Target: ArsR family transcriptional regulator from Verrucomicrobiota (the sequence may be a single domain of it).

Target sequence: MRRAESSENLTEQDLVHVYECFCDLSRLRILNLLMASPLCVCHLEQIIGPPQAKISRHLAYLKSHRMVTTQRYQNWSIYRIEARHSDLMQMQLKCLQDCTNELKVFKSDLALLKGMKADVGWIAKFVDGKPFKVPAKGGCS

Starting binder, a nanobody, numbered sequentially along the chain: QVQLVESGGALVQPGGSLRLSCAASGFFISLFPVRWYRQAPGKEREWVAGMTAQLNDKSYEDSVKGRFTISRDDARNTVYLQMNSLKPEDTAVYYCNVGSNGEYWGQGTQVTVSS

This is the structural model for those sequences.
Amino acid sequence: MRRAESSENLTEQDLVHVYECFCDLSRLRILNLLMASPLCVCHLEQIIGPPQAKISRHLAYLKSHRMVTTQRYQNWSIYRIEARHSDLMQMQLKCLQDCTNELKVFKSDLALLKGMKADVGWIAKFVDGKPFKVPAKGGCS
Amino acid sequence: QVQLVESGGALVQPGGSLRLSCAASGFFISLFPVRWYRQAPGKEREWVAGMTAQLNDKSYEDSVKGRFTISRDDARNTVYLQMNSLKPEDTAVYYCNVGSNGEYWGQGTQVTVSS
């Protein structure tokens, strides 16, 4: 895997690594949720289930493969889908989106996320540079 | 190459309606949140409306709430802004914006509300 150096191009080996990212149900659930909204680890844990350390390991794996990126706000670590992708990567993400939209566990995950708007809605505003108010509950990372 | 092209801007009387379109090419808008911004003469660009990916949650700036409706047609790769009950203060160049970090911008379409 090409690392540290910026690369806008995918190699054949990079494509294999994308499929490795997809070959885990927890990682597919994480990617599906992050396509809908930027989120922190605790939000992902609330939807997918504990332990948070497993979620964090999957996020680190996805980040190392440039599938997701992170941004900090105070003690919050906010994850989102990597902003720029090659045409090939966009095709893979679109295919994933189409498949996950039709399968029960992914639809259930999105329904739970929709019910969490009071807890997570500020994150999208923060990412967009809009006025936001962090909920009174404690943060996560 | 990624492109966003806005259309539908026009001169319209107060109380009138317009529908703006933003056609995207070179990427799939279904993967990203979509937004409309506007910039009146001599003012900074301001956010007007947004719509999340997947969940299709819509949000609006207070002065347009109830009058403007954002929507998207992912199959046509297009974002819309339906603007009703237009007021002179709605006069601006309207910009389509797409991306997780808002990194893709169109060139804008002029809306003028004048009697």

Every structure here is a computed model, and whether a replacement raises, lowers or preserves binding was likewise judged by computation, not by measurement.

## Variant 1: Leu55Ile

Predict the outcome of Leu55Ile, in the binder's CDR2, on complex formation with the target.

Prediction: Complex formation is expected to be favoured, so Ile55 is carried forward.

Leu55 packs against the target's Ala36, Leu110, Leu113 and Lys114. Ile55 keeps all of these except Ala36, while the binder's neighbouring Gln54 now reaches Leu110. Isoleucine is as oily as leucine, which suits this greasy patch, but the contacts alone do not show why it should do better.

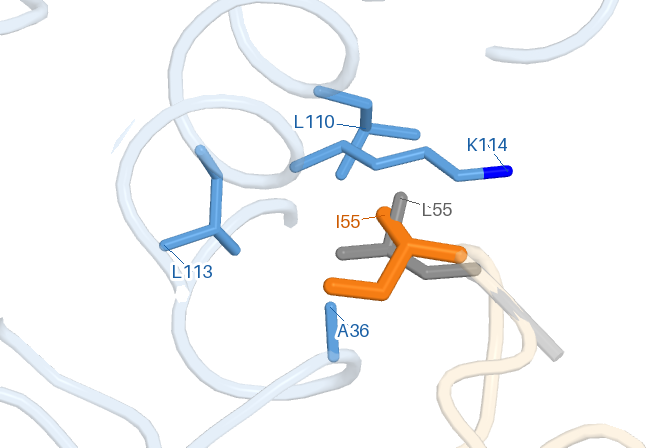
Close-up of Leu55Ile with the target's Ala36, Leu110, Leu113 and Lys114; the old side chain is gray, the new one orange and the target's residues blue. Throughout, dashed lines are the polar contacts of just the one model drawn; the text goes by what most predictions agree on, which may be fewer bonds.

## Variant 2: Phe28Leu, Ser30Pro and Asp57His

Would making these three replacements together, two in CDR1 and one in CDR2, be a step backward for this binder?

Prediction: Yes, binding is expected to worsen greatly, and the best design so far stays as it was.

Before the change, Phe28 packs on the target's Lys94, Ser30 hydrogen-bonds to Gln97 through both backbone and side chain, and Asp57 packs on Lys117. Afterwards the model settles on no dependable placement, so there are no new contacts to compare. Proline has no backbone N-H to offer and no hydroxyl, which may hurt at position 30, but the three changes cannot be separated.

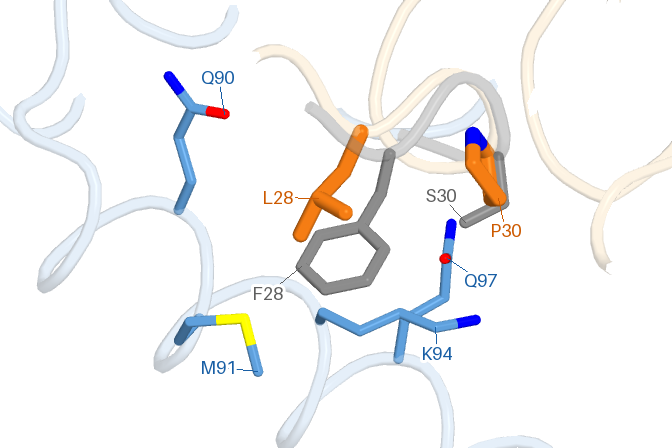
Close-up of Phe28Leu and Ser30Pro with the target's Gln90, Met91, Lys94 and Gln97.

## Variant 3: Leu31Asn

Is binding lost with Leu31Asn, a single replacement in CDR1?

Prediction: Yes, binding is expected to decline sharply, and Leu31 is kept.

Leu31 packs on the target's Gln90 and Leu93. With Asn31 the model no longer gives a reliable pose. The likely reason is polarity: asparagine is smaller and polar, a poor substitute for an oily side chain resting against Leu93.

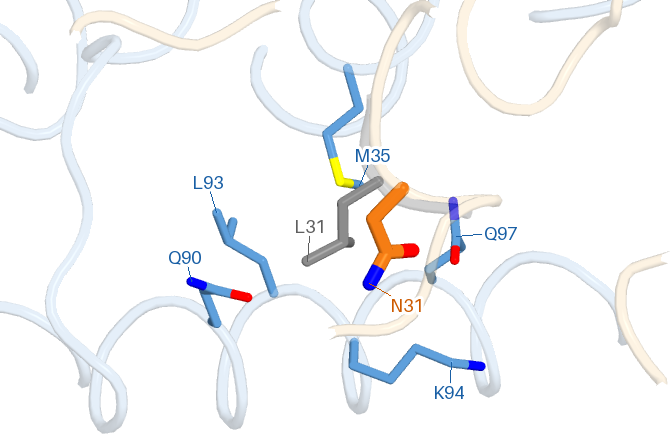
Close-up of Leu31Asn, laid onto the earlier design's pose, with the target's Met35, Gln90, Leu93, Lys94 and Gln97.

## Variant 4: Phe27Leu, Phe32Tyr and Ser100Asn

Indicate whether this trio, two replacements in CDR1 and one in CDR3, raises, lowers or preserves binding to the target.

Prediction: Raises it, according to the model; all three replacements are carried forward.

Position 27 only grazes the target's Gln90, before and after. Phe32 packs on the target's His85, and Tyr32 keeps that contact while adding a hydrogen bond to it. Ser100 lies loosely near Ile81, Val127 and Asp128, whereas Asn100 gains a backbone hydrogen bond to Arg80. The new polar contacts may help, though the trio was tested only as a set.

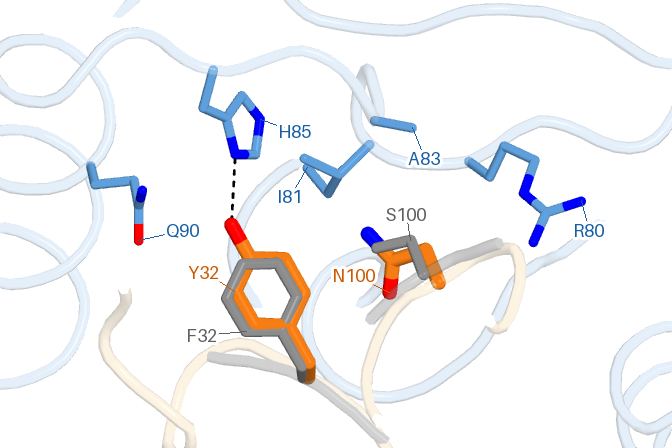
Close-up of Ser100Asn and Phe32Tyr with the target's Arg80, Ile81, Ala83, His85 and Gln90.

## Variant 5: Arg35Pro

Predict the outcome of Arg35Pro, in CDR1, on complex formation with the target.

Prediction: Complex formation is expected to be disfavoured, and Arg35 stays.

Arg35 forms a salt bridge with the target's Asp128; Pro35 merely packs on it. The pose shifts as well: the binder's Trp47 picks up a hydrogen bond to Asp128, Leu31 reaches Met35, and Tyr32 trades His85 for Ala83. These gains do not appear to repay the loss of a positive charge facing an acidic residue.

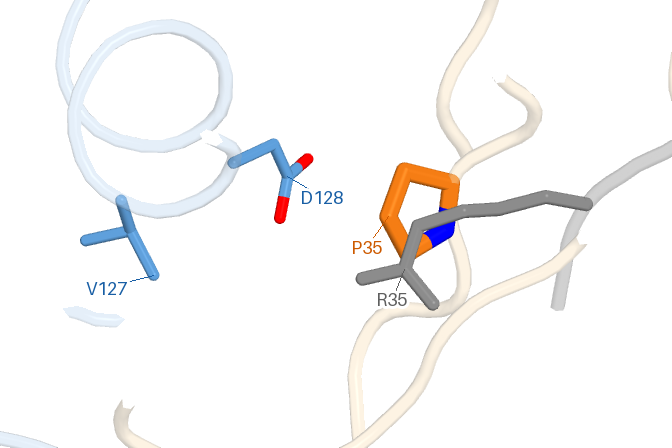
Close-up of Arg35Pro with the target's Val127 and Asp128.

## Variant 6: Gly26Leu

Would Gly26Leu, at the start of CDR1, be a step backward for this binder?

Prediction: No, it is expected to be more like standing still; Gly26 is retained.

Gly26 lies at the fringe, just touching the target's Gln90. Leu26 adds only a faint contact with Asp87, while the binder's Glu103, over in CDR3, comes to pack on Arg84. An oily side chain probably has little to gain where there is so little surface to cover.

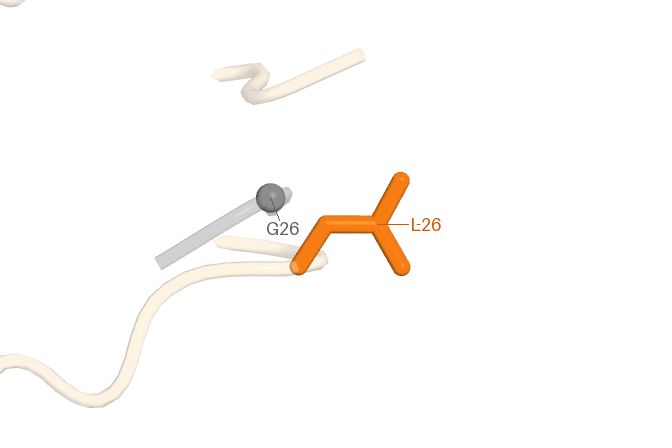
Close-up of Gly26Leu, with no target residue close enough to be drawn.

## Variant 7: Phe28Glu

Is binding lost with Phe28Glu, a lone replacement in CDR1?

Prediction: Yes, binding is expected to decline, and Phe28 is kept.

Both residues make a backbone hydrogen bond to the target's Gln90, but Phe28 also packs on Lys94 and Glu28 does not. The binder's Ser30 gains a hydrogen bond to Lys94 in the new model. Glutamate's charge is opposite to lysine's, yet that seems not to make up for the lost aromatic ring.

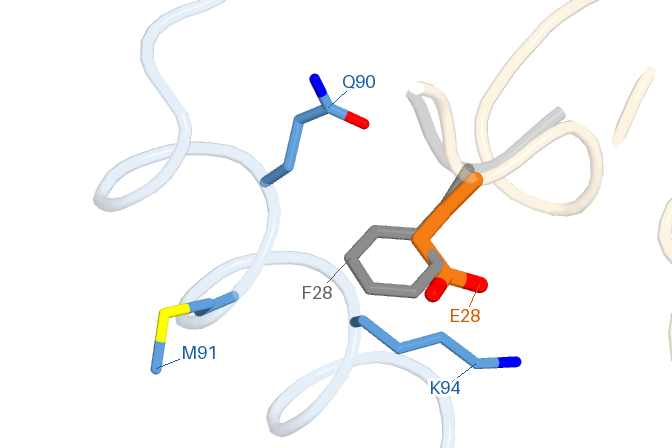
Close-up of Phe28Glu with the target's Gln90, Met91 and Lys94.

## Variant 8: Gly26His

Indicate whether Gly26His, in CDR1, raises, lowers or preserves binding to the target.

Prediction: Preserves it, as far as the model can tell; Gly26 remains.

Where Gly26 only brushes the target's Gln90, His26 makes a backbone hydrogen bond to it. The imidazole side chain itself adds no listed contact, which may be why so large a change in size matters so little.

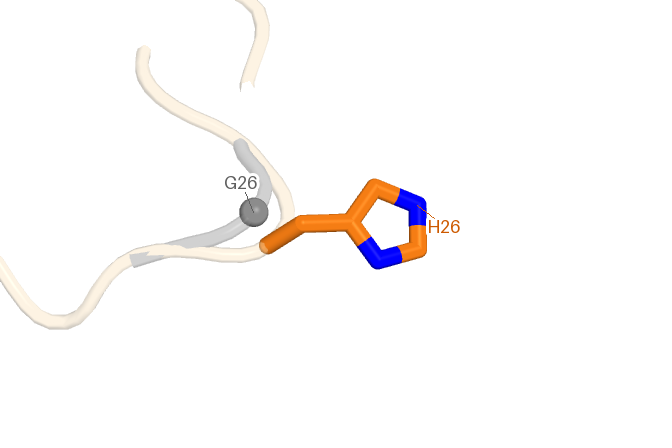
Close-up of Gly26His, with no target residue close enough to be drawn.

## Variant 9: Phe28Val, Ser30Ile and Ile55Phe

Predict the outcome of these three replacements, two in CDR1 and one in CDR2, on complex formation with the target.

Prediction: Complex formation is expected to be strongly disfavoured, and none of the three is adopted.

At the outset Phe28 holds Gln90 and Lys94, Ser30 hydrogen-bonds to Gln97, and Ile55 packs on Leu110, Leu113 and Lys114, all on the target. The variant's model offers no trustworthy pose. Isoleucine cannot replace serine's side-chain hydrogen bond, but how much each replacement contributes is unknown.

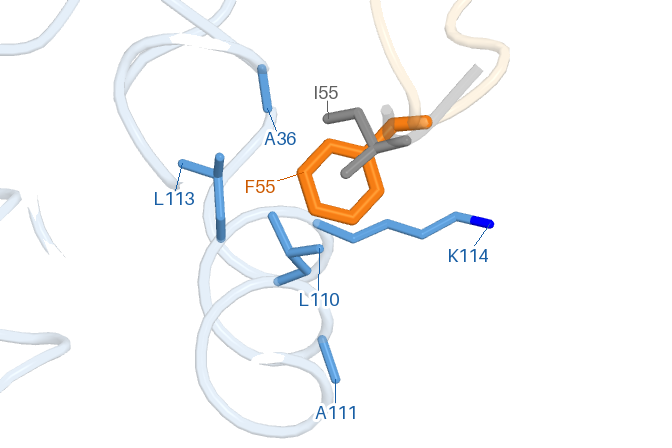
Close-up of Ile55Phe with the target's Ala36, Leu110, Ala111, Leu113 and Lys114.

## Variant 10: Leu27Phe, Gln54Leu and Asn101Asp

Would this trio, spread over CDR1, CDR2 and CDR3, be a step backward for this binder?

Prediction: No, binding is expected to hold about level; the best design so far is unchanged.

Position 27 still only skims the target's Gln90. Leu54 keeps Gln54's packing on Met35, Ala36, Gln97 and Leu110 but loses its hydrogen bonds to Asn32 and Gln97. Asp101 replaces a hydrogen bond to Arg80 with a salt bridge and also packs on Ala83. Losses and gains may offset one another, though the set cannot show that directly.

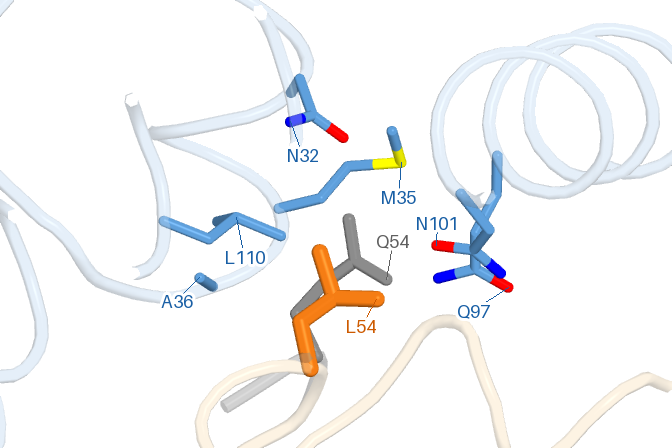
Close-up of Gln54Leu with the target's Asn32, Met35, Ala36, Gln97, Asn101 and Leu110.

## Variant 11: Asp57Thr

Is binding lost with Asp57Thr, a single replacement in CDR2?

Prediction: No, it is expected to be preserved; Asp57 stays in place.

Asp57 packs on the target's Lys117, and so does Thr57. Since the outcome holds without the negative charge, contact with the lysine seems to matter more here than charge pairing.

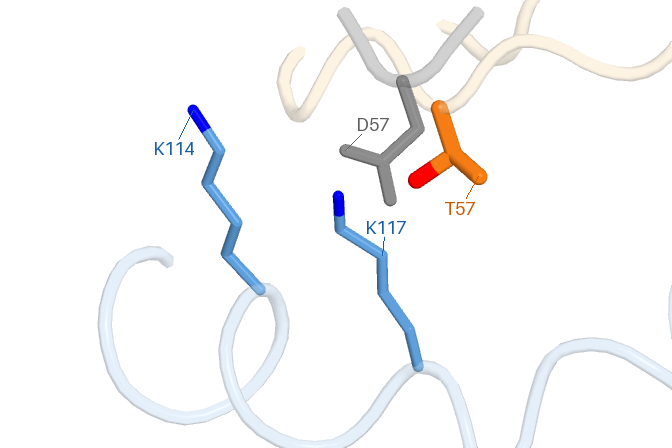
Close-up of Asp57Thr with the target's Lys114 and Lys117.

## Variant 12: Arg35Lys

Indicate whether Arg35Lys, in CDR1, raises, lowers or preserves binding to the target.

Prediction: Preserves it, by the model's estimate; Arg35 is kept.

Lys35 maintains the salt bridge with the target's Asp128 and packs on it too. Both side chains are long and positively charged, which probably explains why this exchange is tolerated where proline was not.

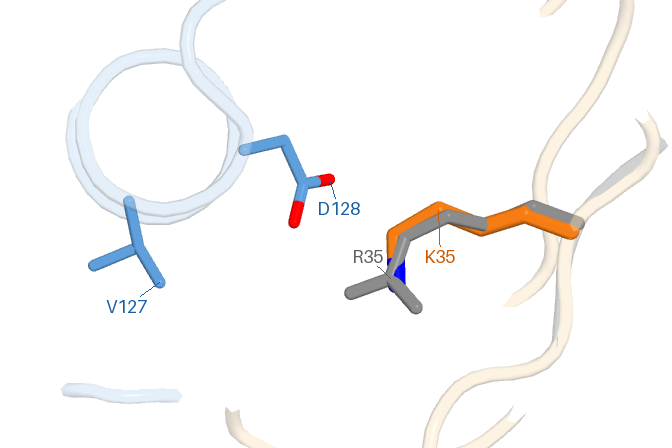
Close-up of Arg35Lys with the target's Val127 and Asp128.

## Variant 13: Glu103Ile

Predict the outcome of Glu103Ile, in CDR3, on complex formation with the target.

Prediction: Complex formation is expected to be essentially unaffected, and Glu103 remains.

Glu103 has only a light touch on the target's Ala83. Ile103 packs on Arg84 instead, while the binder's Asn100 loses its backbone hydrogen bond to Arg80. One modest gain beside one modest loss is consistent with a level result.

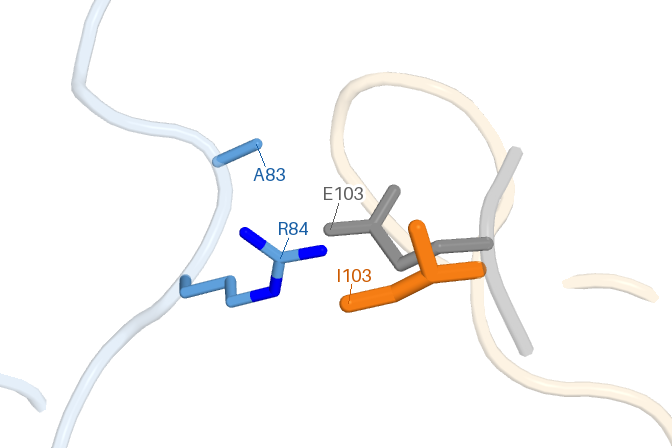
Close-up of Glu103Ile with the target's Ala83 and Arg84.

## Variant 14: Pro33Leu

Would Pro33Leu, in CDR1, be a step backward for this binder?

Prediction: No, a large step forward is expected, and Leu33 is carried forward.

Pro33 has no steady contact with the target; Leu33 packs on Pro38 and Ala124. The pose shifts around it. The binder's Arg35 gives up its salt bridge with Asp128 for a hydrogen bond to the backbone of Ala124, Trp47 leaves Lys130, Leu31 reaches Met35, and Tyr32 moves from His85 to Ala83. New oily contact at a formerly idle position is a plausible source of the gain, though the shift makes it hard to be sure.

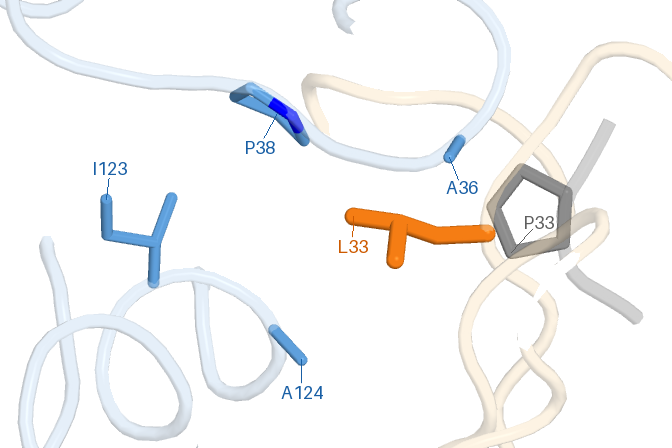
Close-up of Pro33Leu with the target's Ala36, Pro38, Ile123 and Ala124.

## Variant 15: Thr52Ser, Ser59Tyr and Glu103Asp

Is binding lost with these three replacements, two in CDR2 and one in CDR3?

Prediction: Yes, binding is expected to decline, and none of them is kept.

In the shifted pose, Glu103 packs on the target's Glu82, Ala83 and Arg84 and hydrogen-bonds to the loop's backbone, despite sitting near Glu82's like charge. The shorter Asp103 only grazes Ala83. Tyr59 gains packing on Lys117, Gly121 and Ala124, but Gln54 loses its contacts with Ala36, Gln97 and Asn101. Aspartate's shorter reach may contribute; the trio does not isolate it.

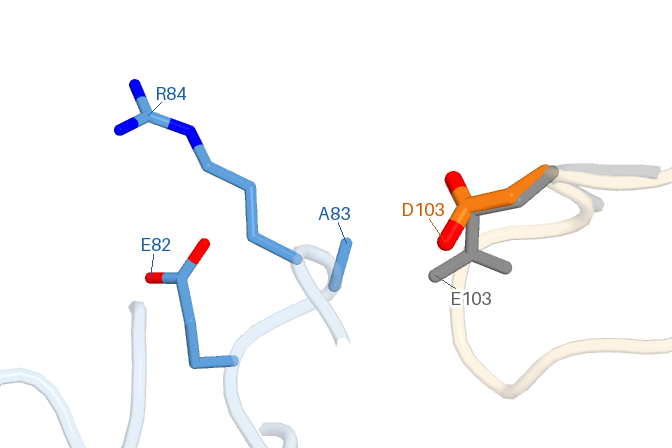
Close-up of Glu103Asp with the target's Glu82, Ala83 and Arg84.

## The final design

The overall best is the design reached with Pro33Leu, which also carries Leu55Ile, Phe27Leu, Phe32Tyr and Ser100Asn. It is predicted to bind far better than the starting binder.

Final binder sequence: QVQLVESGGALVQPGGSLRLSCAASGLFISLYLVRWYRQAPGKEREWVAGMTAQINDKSYEDSVKGRFTISRDDARNTVYLQMNSLKPEDTAVYYCNVGNNGEYWGQGTQVTVSS

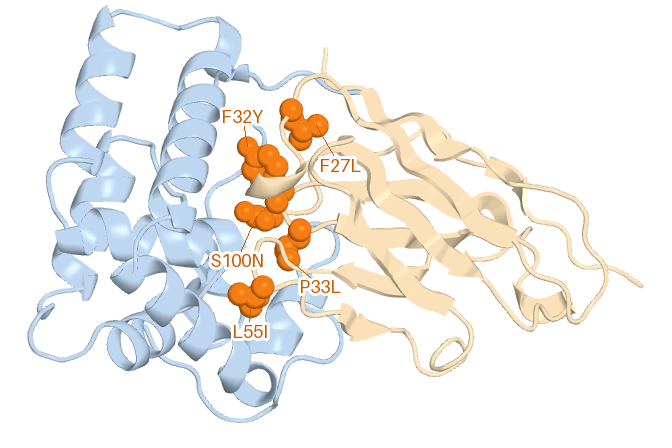
The whole final complex, with the target pale blue, the binder pale orange and the side chains that differ from the start shown as orange spheres.

## What this target wants from a binder

The predictions favor an oily CDR1 and CDR2 set against the target's helices. Position 31 wants a greasy side chain near Met35 and Leu93; asparagine fails there. Position 33 favors leucine over proline, against Pro38 and Ala124. Position 55 favors isoleucine over leucine beside Leu110, Leu113 and Lys114, while phenylalanine was seen only in a failing trio.

Position 28 favors an aromatic ring by Gln90 and Lys94: glutamate alone does worse, and leucine and valine appear only in failing sets. Ser30 is best left alone, since its hydrogen bonds to Gln97 are absent from any reliable model once proline or isoleucine comes in with other changes.

Position 35 suits a long positive side chain. Lysine matches arginine and proline does worse, yet the final design does without the salt bridge to Asp128, so that particular pairing is not essential. In CDR3, Asn100 and Asn101 meet Arg80 and nearby loops with polar groups, and Glu103 reaches the loop at Ala83 and Arg84. Shortening Glu103 is a doubtful move, as aspartate was tried only alongside other changes after the pose shifted.

Position 26 tolerates leucine or histidine with no expected benefit, and position 57 accepts threonine. What to avoid, above all, is polarity at position 31, the loss of the ring at 28, and proline at 35.